Biochemist: What is the target, and where does the binder sit?

Structural biologist: It is an ArnR1-like winged helix-turn-helix domain-containing protein from Virgibacillus, possibly just one domain of it. The site spans a helical surface, nearby loops and the start of the chain. All structures and binding outcomes here are computed, not measured.

Biochemist: The target sequence is: MKTGKEIKKQNNLNLIEVSILVNLRKHRGRLVTVDLISKNPEDQTLIHKYIDGLVKKEFVEKIGEDAYRLSVHGAKLELLQA

The starting design, a 71-residue minibinder, is: SRKELREEREMLLSLARLIRRLYANEPEIKAKIKSHLDKVFYMLRGPPVTEEALDKADEAMVEILKIIKAA

Modelled complex:
């Protein structure tokens, strides 16, 4: 069984980043804001902390100031292998 | 270190709360992840923070994310 540390090492992604990518896949490529993902301020803080790193890694596209969706690379990424 | 263990505990708890809220209105996913979420909260319920408890909570979190991905 792969741990969160092994998953991070394999894809250079931590469990929070994986969770964000999995959630964005459930939105099926729609453009979403962080507050559409969750109305809870604690959740929004957590997502904001990590989602810009996913943009920098080109797994997520940021459109305008505050909207996000999976990139082509993010949509094809194999998550949680094994 | 003890600081790193506390930070990992807080991160896993924050993630568990996020996941619980994200899927609260998706009955099938909610039902499938419930026992694993309960395990995360149980393993991390209080001090002391141990590496064993963190590893078990991490394993449960991986199972949760696999379930969500597959749904």
């Amino acid at each position: 069984m792969k741990t969160g540390k092994e998953i991070k090492k394999q894809n250079n992604l931590n469990l929070i980043e994986v969770s964000i990518l999995v959630n964005l896949r459930k939105h099926r490529g729609r453009l979403v804001t962080v507050d559409l993902i969750s109305k809870n301020p604690e959740d929004q803080t957590l997502i904001h902390k990590y989602i810009d790193g996913l943009v920098k890694k080109e797994f997520v596209e940021k459109i305008g100031e505050d909207a996000y969706r999976l990139s082509v690379h993010g949509a094809k990424l194999e998550l949680l292998q094994a | 270190s003890r600081k790193e263990l506390r930070e990992e505990r807080e991160m896993l708890l924050s993630l568990a709360r996020l996941i619980r809220r994200l899927y609260a209105n998706e009955p099938e996913i909610k039902a499938k992840i419930k026992s694993h979420l309960d395990k995360v909260f149980y393993m991390l319920r209080g001090p002391p923070v141990t590496e064993e408890a963190l590893d078990k909570a991490d394993e449960a979190m991986v199972e949760i994310l696999k379930i969500i991905k597959a749904a």

What does R21L do?

Structural biologist: Binder Arg21, in helix 1, lies against target Asn40 and forms salt bridges with Glu42 and Asp43. With leucine, computed binding goes down sharply, and no reliable pose emerges. Losing the positive charge beside this acidic patch is the likely cause.

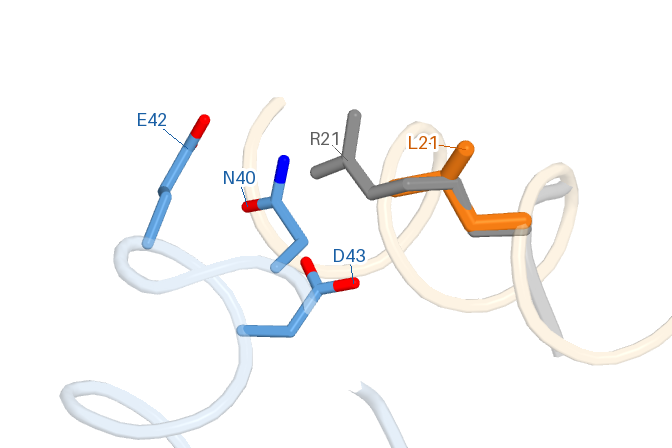
R21L is overlaid on the earlier pose, with the old side chain gray, the new one orange, and target Asn40, Glu42 and Asp43 blue. Each close-up shows one of several predicted models, with close polar atoms joined by dashes; the text counts only contacts that most of the models share.

Biochemist: What about M61Q?

Structural biologist: Binder Met61, in helix 3, rests on target Leu15. Computed binding goes down. Glutamine still reaches that leucine, but the binder shifts, gaining a salt bridge to target Lys26 while losing a hydrogen bond to the Gly4 backbone. A polar amide probably suits the leucine less well than methionine does.

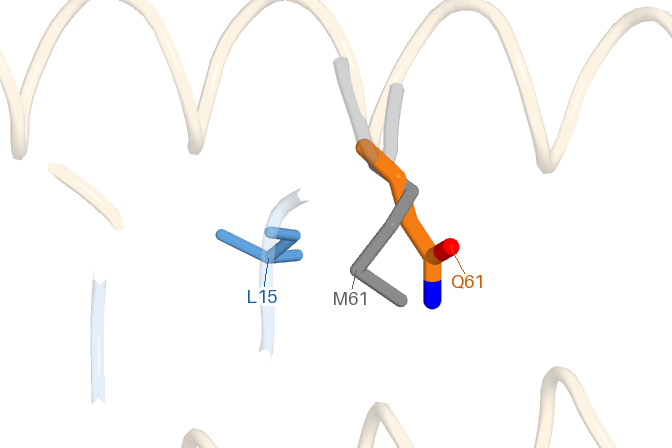
M61Q is shown by target Leu15, with the old binder overlaid on the new pose.

Biochemist: And I19Y?

Structural biologist: Binder Ile19, in helix 1, only grazes target Ser19. Tyrosine sends computed binding far down, leaving no convincing placement. The ring may be too bulky, though the contacts do not establish that.

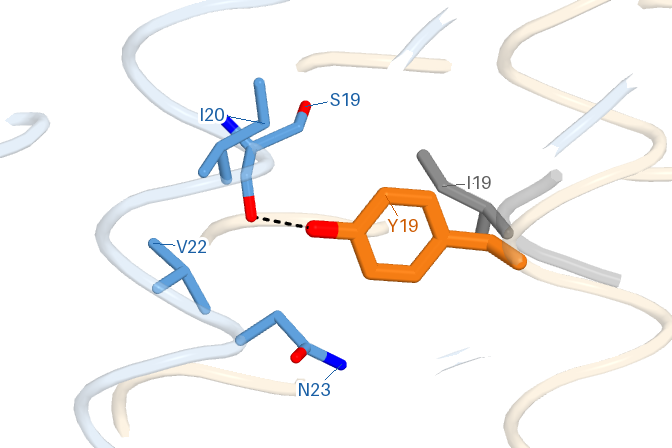
I19Y is shown with target Ser19, Ile20, Val22 and Asn23.

Biochemist: How does K66Q fare?

Structural biologist: Binder Lys66, in helix 3, leans on target Leu80. Computed binding goes up, so this design replaces the start as the baseline. Glutamine keeps the contact, and binder Lys69 gains a salt bridge to target Glu78. Removing a neighboring positive charge may help Lys69 settle into that pairing.

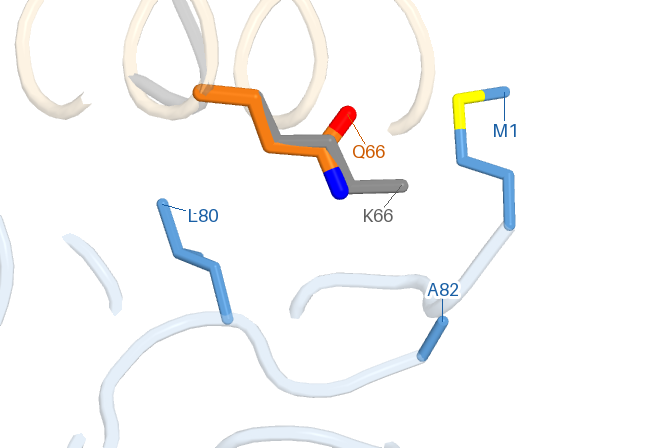
K66Q is shown with target Met1, Leu80 and Ala82.

Biochemist: What happens with L12V?

Structural biologist: Binder Leu12, in helix 1, just brushes target Leu15. There is a large drop in computed binding, and the pose becomes uncertain. So light a contact hardly explains it. Valine, shorter and less suited to helices, may disturb the binder's own structure.

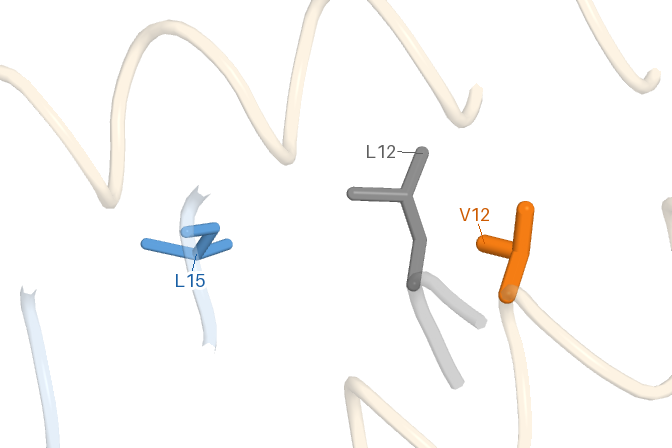
L12V is shown beside target Leu15.

Biochemist: And the charge reversal E59R?

Structural biologist: Binder Glu59, in helix 3, touches target Met1 in the starting design but has no stable contact in the baseline. Computed binding rises, and E59R joins K66Q in the baseline. Arginine hydrogen-bonds to the backbone of target Met1 and lies against Thr3. Binder Glu8 gains a salt bridge to target Lys5, although binder Lys69 loses its bridge to Glu78. Arginine's reach plausibly helps engage the start of the target chain.

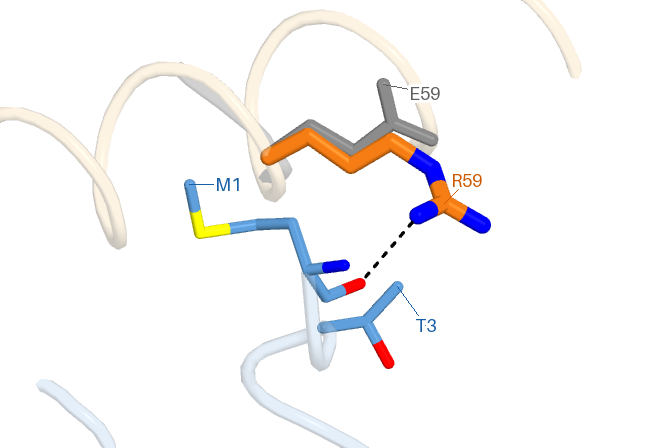
E59R is shown with target Met1 and Thr3.

Biochemist: What does V49P do?

Structural biologist: Binder Val49 sits in a loop, with no lasting target contact. Computed binding stays about level, and the baseline keeps valine. Proline makes no lasting contact either, and the loop presumably tolerates its rigidity.

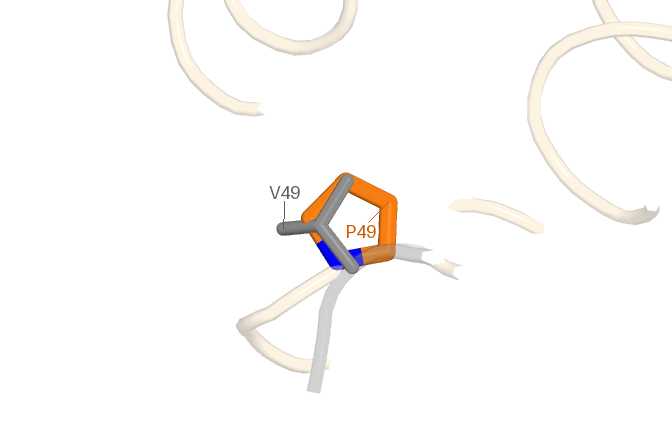
V49P is shown with no target residue close enough to draw.

Biochemist: What about L15A?

Structural biologist: The binder's Leu15, in helix 1, contacts the target's Leu15 and Ile16. Alanine takes computed binding up and is carried forward with K66Q and E59R. It keeps both partners, while binder Met11 gains contact with target Asn14 and Leu15, and binder Ser14 with Ile16. The salt bridges to target Glu42 disappear, as does binder Arg59's hydrogen bond. A smaller side chain may let the helix fit more snugly, outweighing those losses.

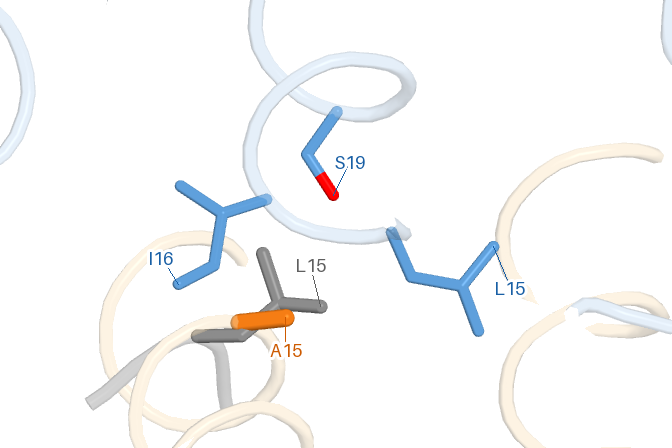
L15A is shown with target Leu15, Ile16 and Ser19.

Biochemist: How does L65I compare with that baseline?

Structural biologist: Binder Leu65, in helix 3, nestles among target Val18, Ser19, Val22 and Leu80. Computed binding falls. Isoleucine keeps these contacts except Val22, and binder Asp58 loses its hydrogen bond to the target Lys5 backbone. Branching nearer the backbone probably fits this surface less well.

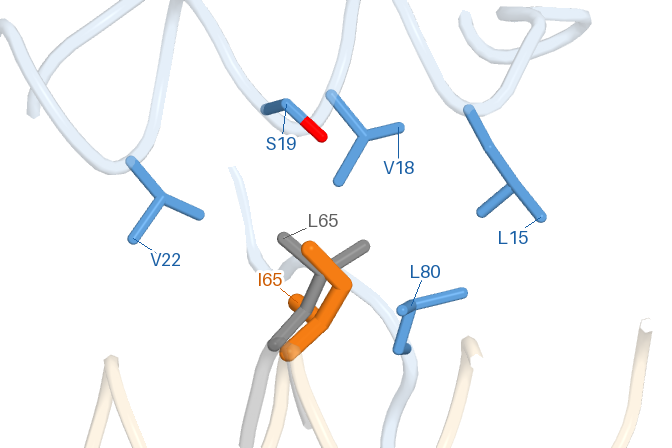
L65I is shown with target Leu15, Val18, Ser19, Val22 and Leu80.

Biochemist: And I68W?

Structural biologist: Binder Ile68, in helix 3, touches target Val22, and its backbone hydrogen-bonds to Lys26. The substitution brings computed binding down steeply. Tryptophan retains both interactions and also reaches target Ser19 and Asn23, but hydrogen bonds are lost from binder Tyr23 to target Asn23 and from binder Asp58 to target Lys5. The large ring seems to make its contacts at the expense of others.

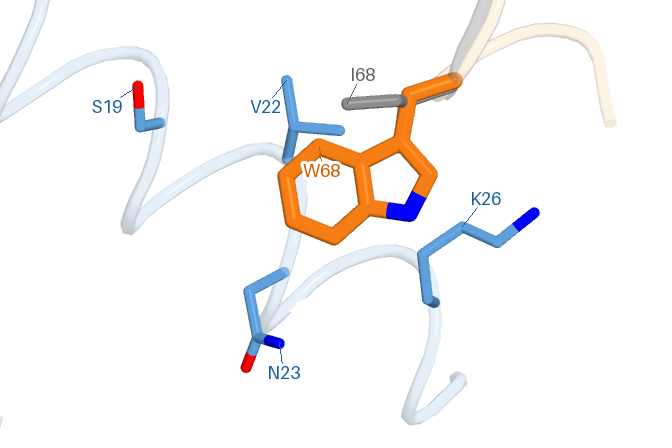
I68W is shown with target Ser19, Val22, Asn23 and Lys26.

Biochemist: What comes of L12F?

Structural biologist: Binder Leu12 still only skims target Leu15. Computed binding goes far down, with no dependable pose. Since both smaller valine and larger phenylalanine do poorly, the position may need leucine's particular shape.

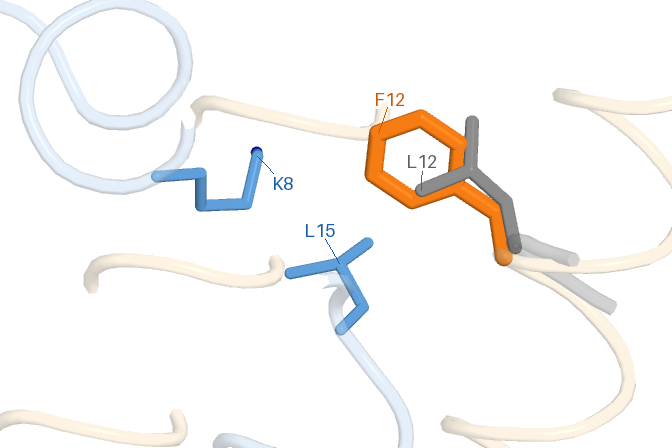
L12F is shown with target Lys8 and Leu15.

Biochemist: And V62S?

Structural biologist: Binder Val62, in helix 3, sits against target Met1 and Thr3. Serine lowers computed binding greatly. It keeps Met1 and hydrogen-bonds to the target Gly4 backbone, but loses Thr3, and several helix 1 contacts go too. The new bond apparently cannot replace valine's nonpolar packing.

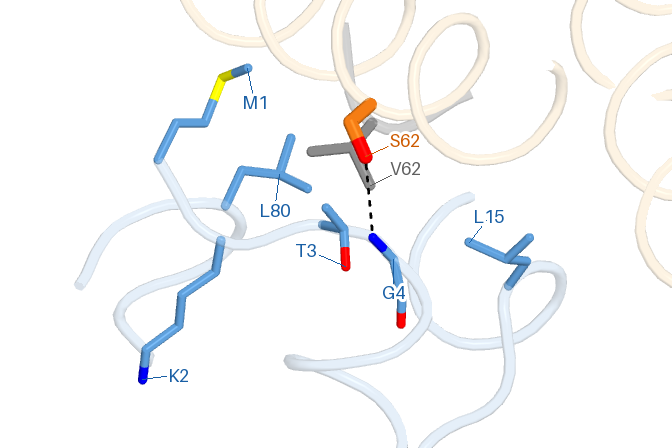
V62S is shown with target residues including Met1, Thr3 and Gly4.

Biochemist: How about R21E?

Structural biologist: In this baseline, binder Arg21 contacts target Asn40 and forms a salt bridge with Asp43. Computed binding plunges, and the binder cannot be placed with confidence. Glutamate is probably repelled by target Glu42 and Asp43. Together with R21L, this suggests that the positive charge matters.

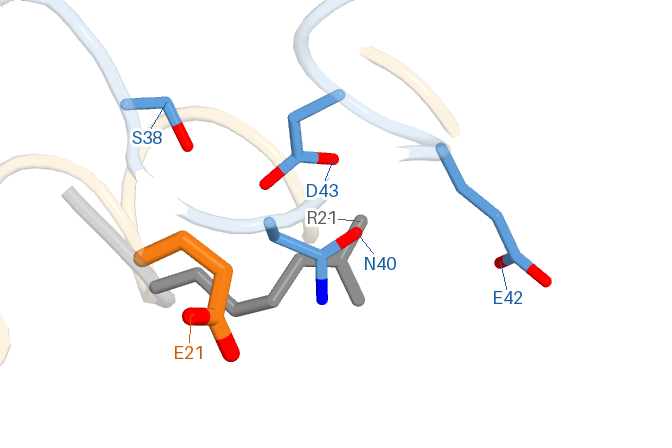
R21E is shown with target Ser38, Asn40, Glu42 and Asp43.

Biochemist: What does L18E do?

Structural biologist: Binder Leu18, in helix 1, fits against target Asp43, Leu46 and Ile47. Computed binding goes down a long way, without a trustworthy pose. Glutamate would put a negative charge against nonpolar side chains and beside another acid, both likely costly.

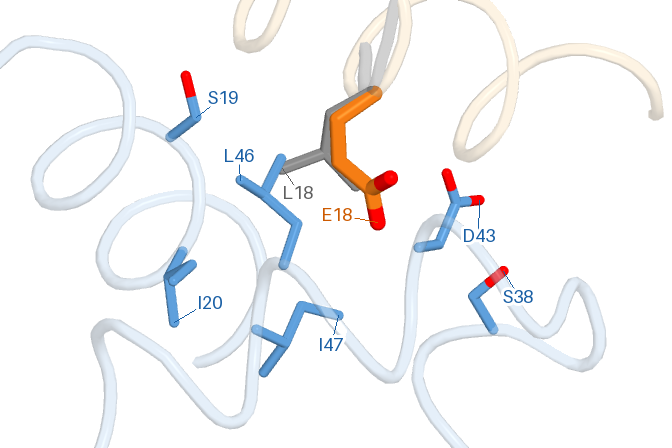
L18E is overlaid on the earlier pose, near target residues including Asp43, Leu46 and Ile47.

Biochemist: And M11W?

Structural biologist: Binder Met11, in helix 1, lies across target Asn14, Leu15 and Ile16. With tryptophan, computed binding declines. The ring keeps those partners and hydrogen-bonds to target Tyr50, but binder Ser14 loses target Ile16 and Leu46, and binder Ile19 loses target Ser19. The added bulk may ease that stretch of helix away.

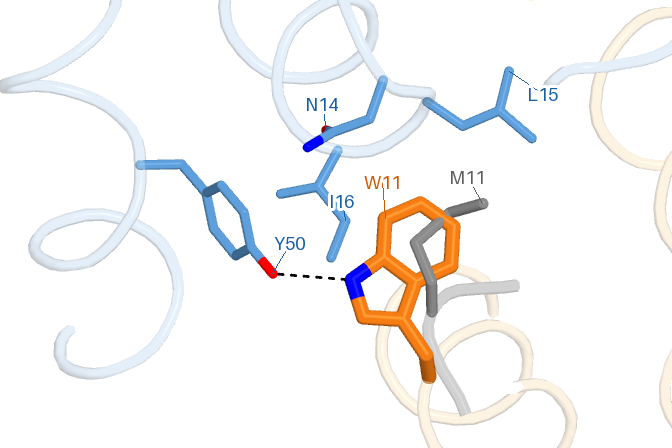
M11W is shown with target Asn14, Leu15, Ile16 and Tyr50.

Biochemist: What happens with L65R?

Structural biologist: Binder Leu65 covers target Val18, Ser19, Val22 and Leu80. Computed binding drops heavily. Arginine instead touches target Leu15 and hydrogen-bonds to the Leu13 backbone, in a shifted pose where binder Met11 loses its former partners. The mostly nonpolar patch probably cannot accommodate a long, charged side chain.

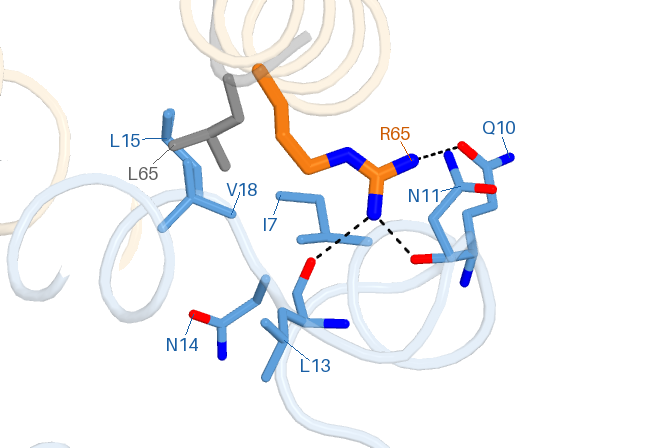
L65R is shown near target Leu13, Leu15 and Val18, with the old binder overlaid on the new pose.

Biochemist: And L12M?

Structural biologist: Binder Leu12 has only its glancing contact with target Leu15. Computed binding goes down sharply. Methionine presses more fully on that leucine, but binder Met11 loses touch with it, and binder Leu65 loses target Val22. As with valine and phenylalanine, the departure from leucine's shape may upset the surrounding packing.

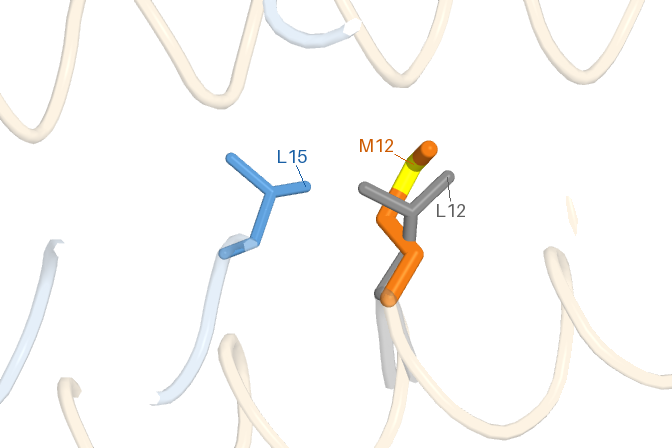
L12M is shown beside target Leu15.

Biochemist: Which design comes out best overall?

Structural biologist: The one combining L15A, E59R and K66Q. Its computed binding is far above the start's, and its interface is predicted with confidence. Its sequence is: SRKELREEREMLLSAARLIRRLYANEPEIKAKIKSHLDKVFYMLRGPPVTEEALDKADRAMVEILQIIKAA

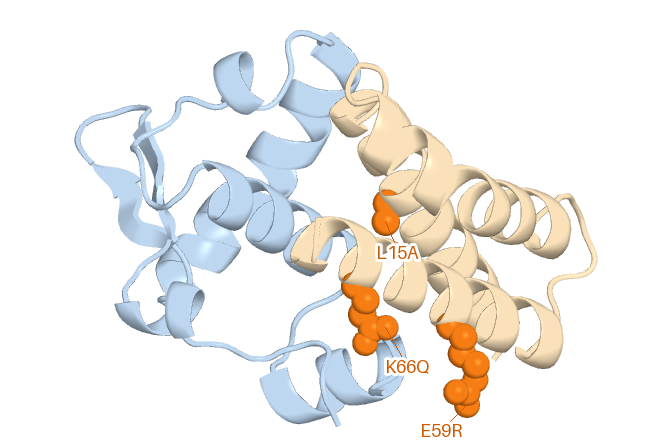
The whole complex is shown with the target pale blue, the binder pale orange, and the L15A, E59R and K66Q side chains as orange spheres.

Biochemist: So what does this target want from a binder?

Structural biologist: The predictions favor closely fitted nonpolar side chains on helices 1 and 3, bordered by polar contacts. On helix 1, that means Leu18 against target Leu46 and Ile47, with flexible Met11 and small Ala15 against target Leu15 and Ile16. Positively charged Arg21 pairs with target Asp43. Binder Leu12 and Ile19 are worth keeping despite their modest contacts.

On helix 3, they favor Val62 against target Met1 and Thr3, Leu65 among target Val18, Val22 and Leu80, and Ile68 on target Val22. Binder Asp58 hydrogen-bonds to the target backbone at Gly4 and Lys5, though no substitution tests it. Neutral glutamine is preferred to lysine at position 66, and arginine to glutamate at 59, even though Arg59 keeps no stable target contact in the best design.

The predictions disfavor removing the positive charge at binder position 21, putting polar or charged groups at 18, 61, 62 or 65, and adding bulky rings at 11, 12, 19 or 68. Even conservative substitutions at 12 and 65 lower computed binding, and an extra hydrogen bond is a poor trade when the packing around it is lost.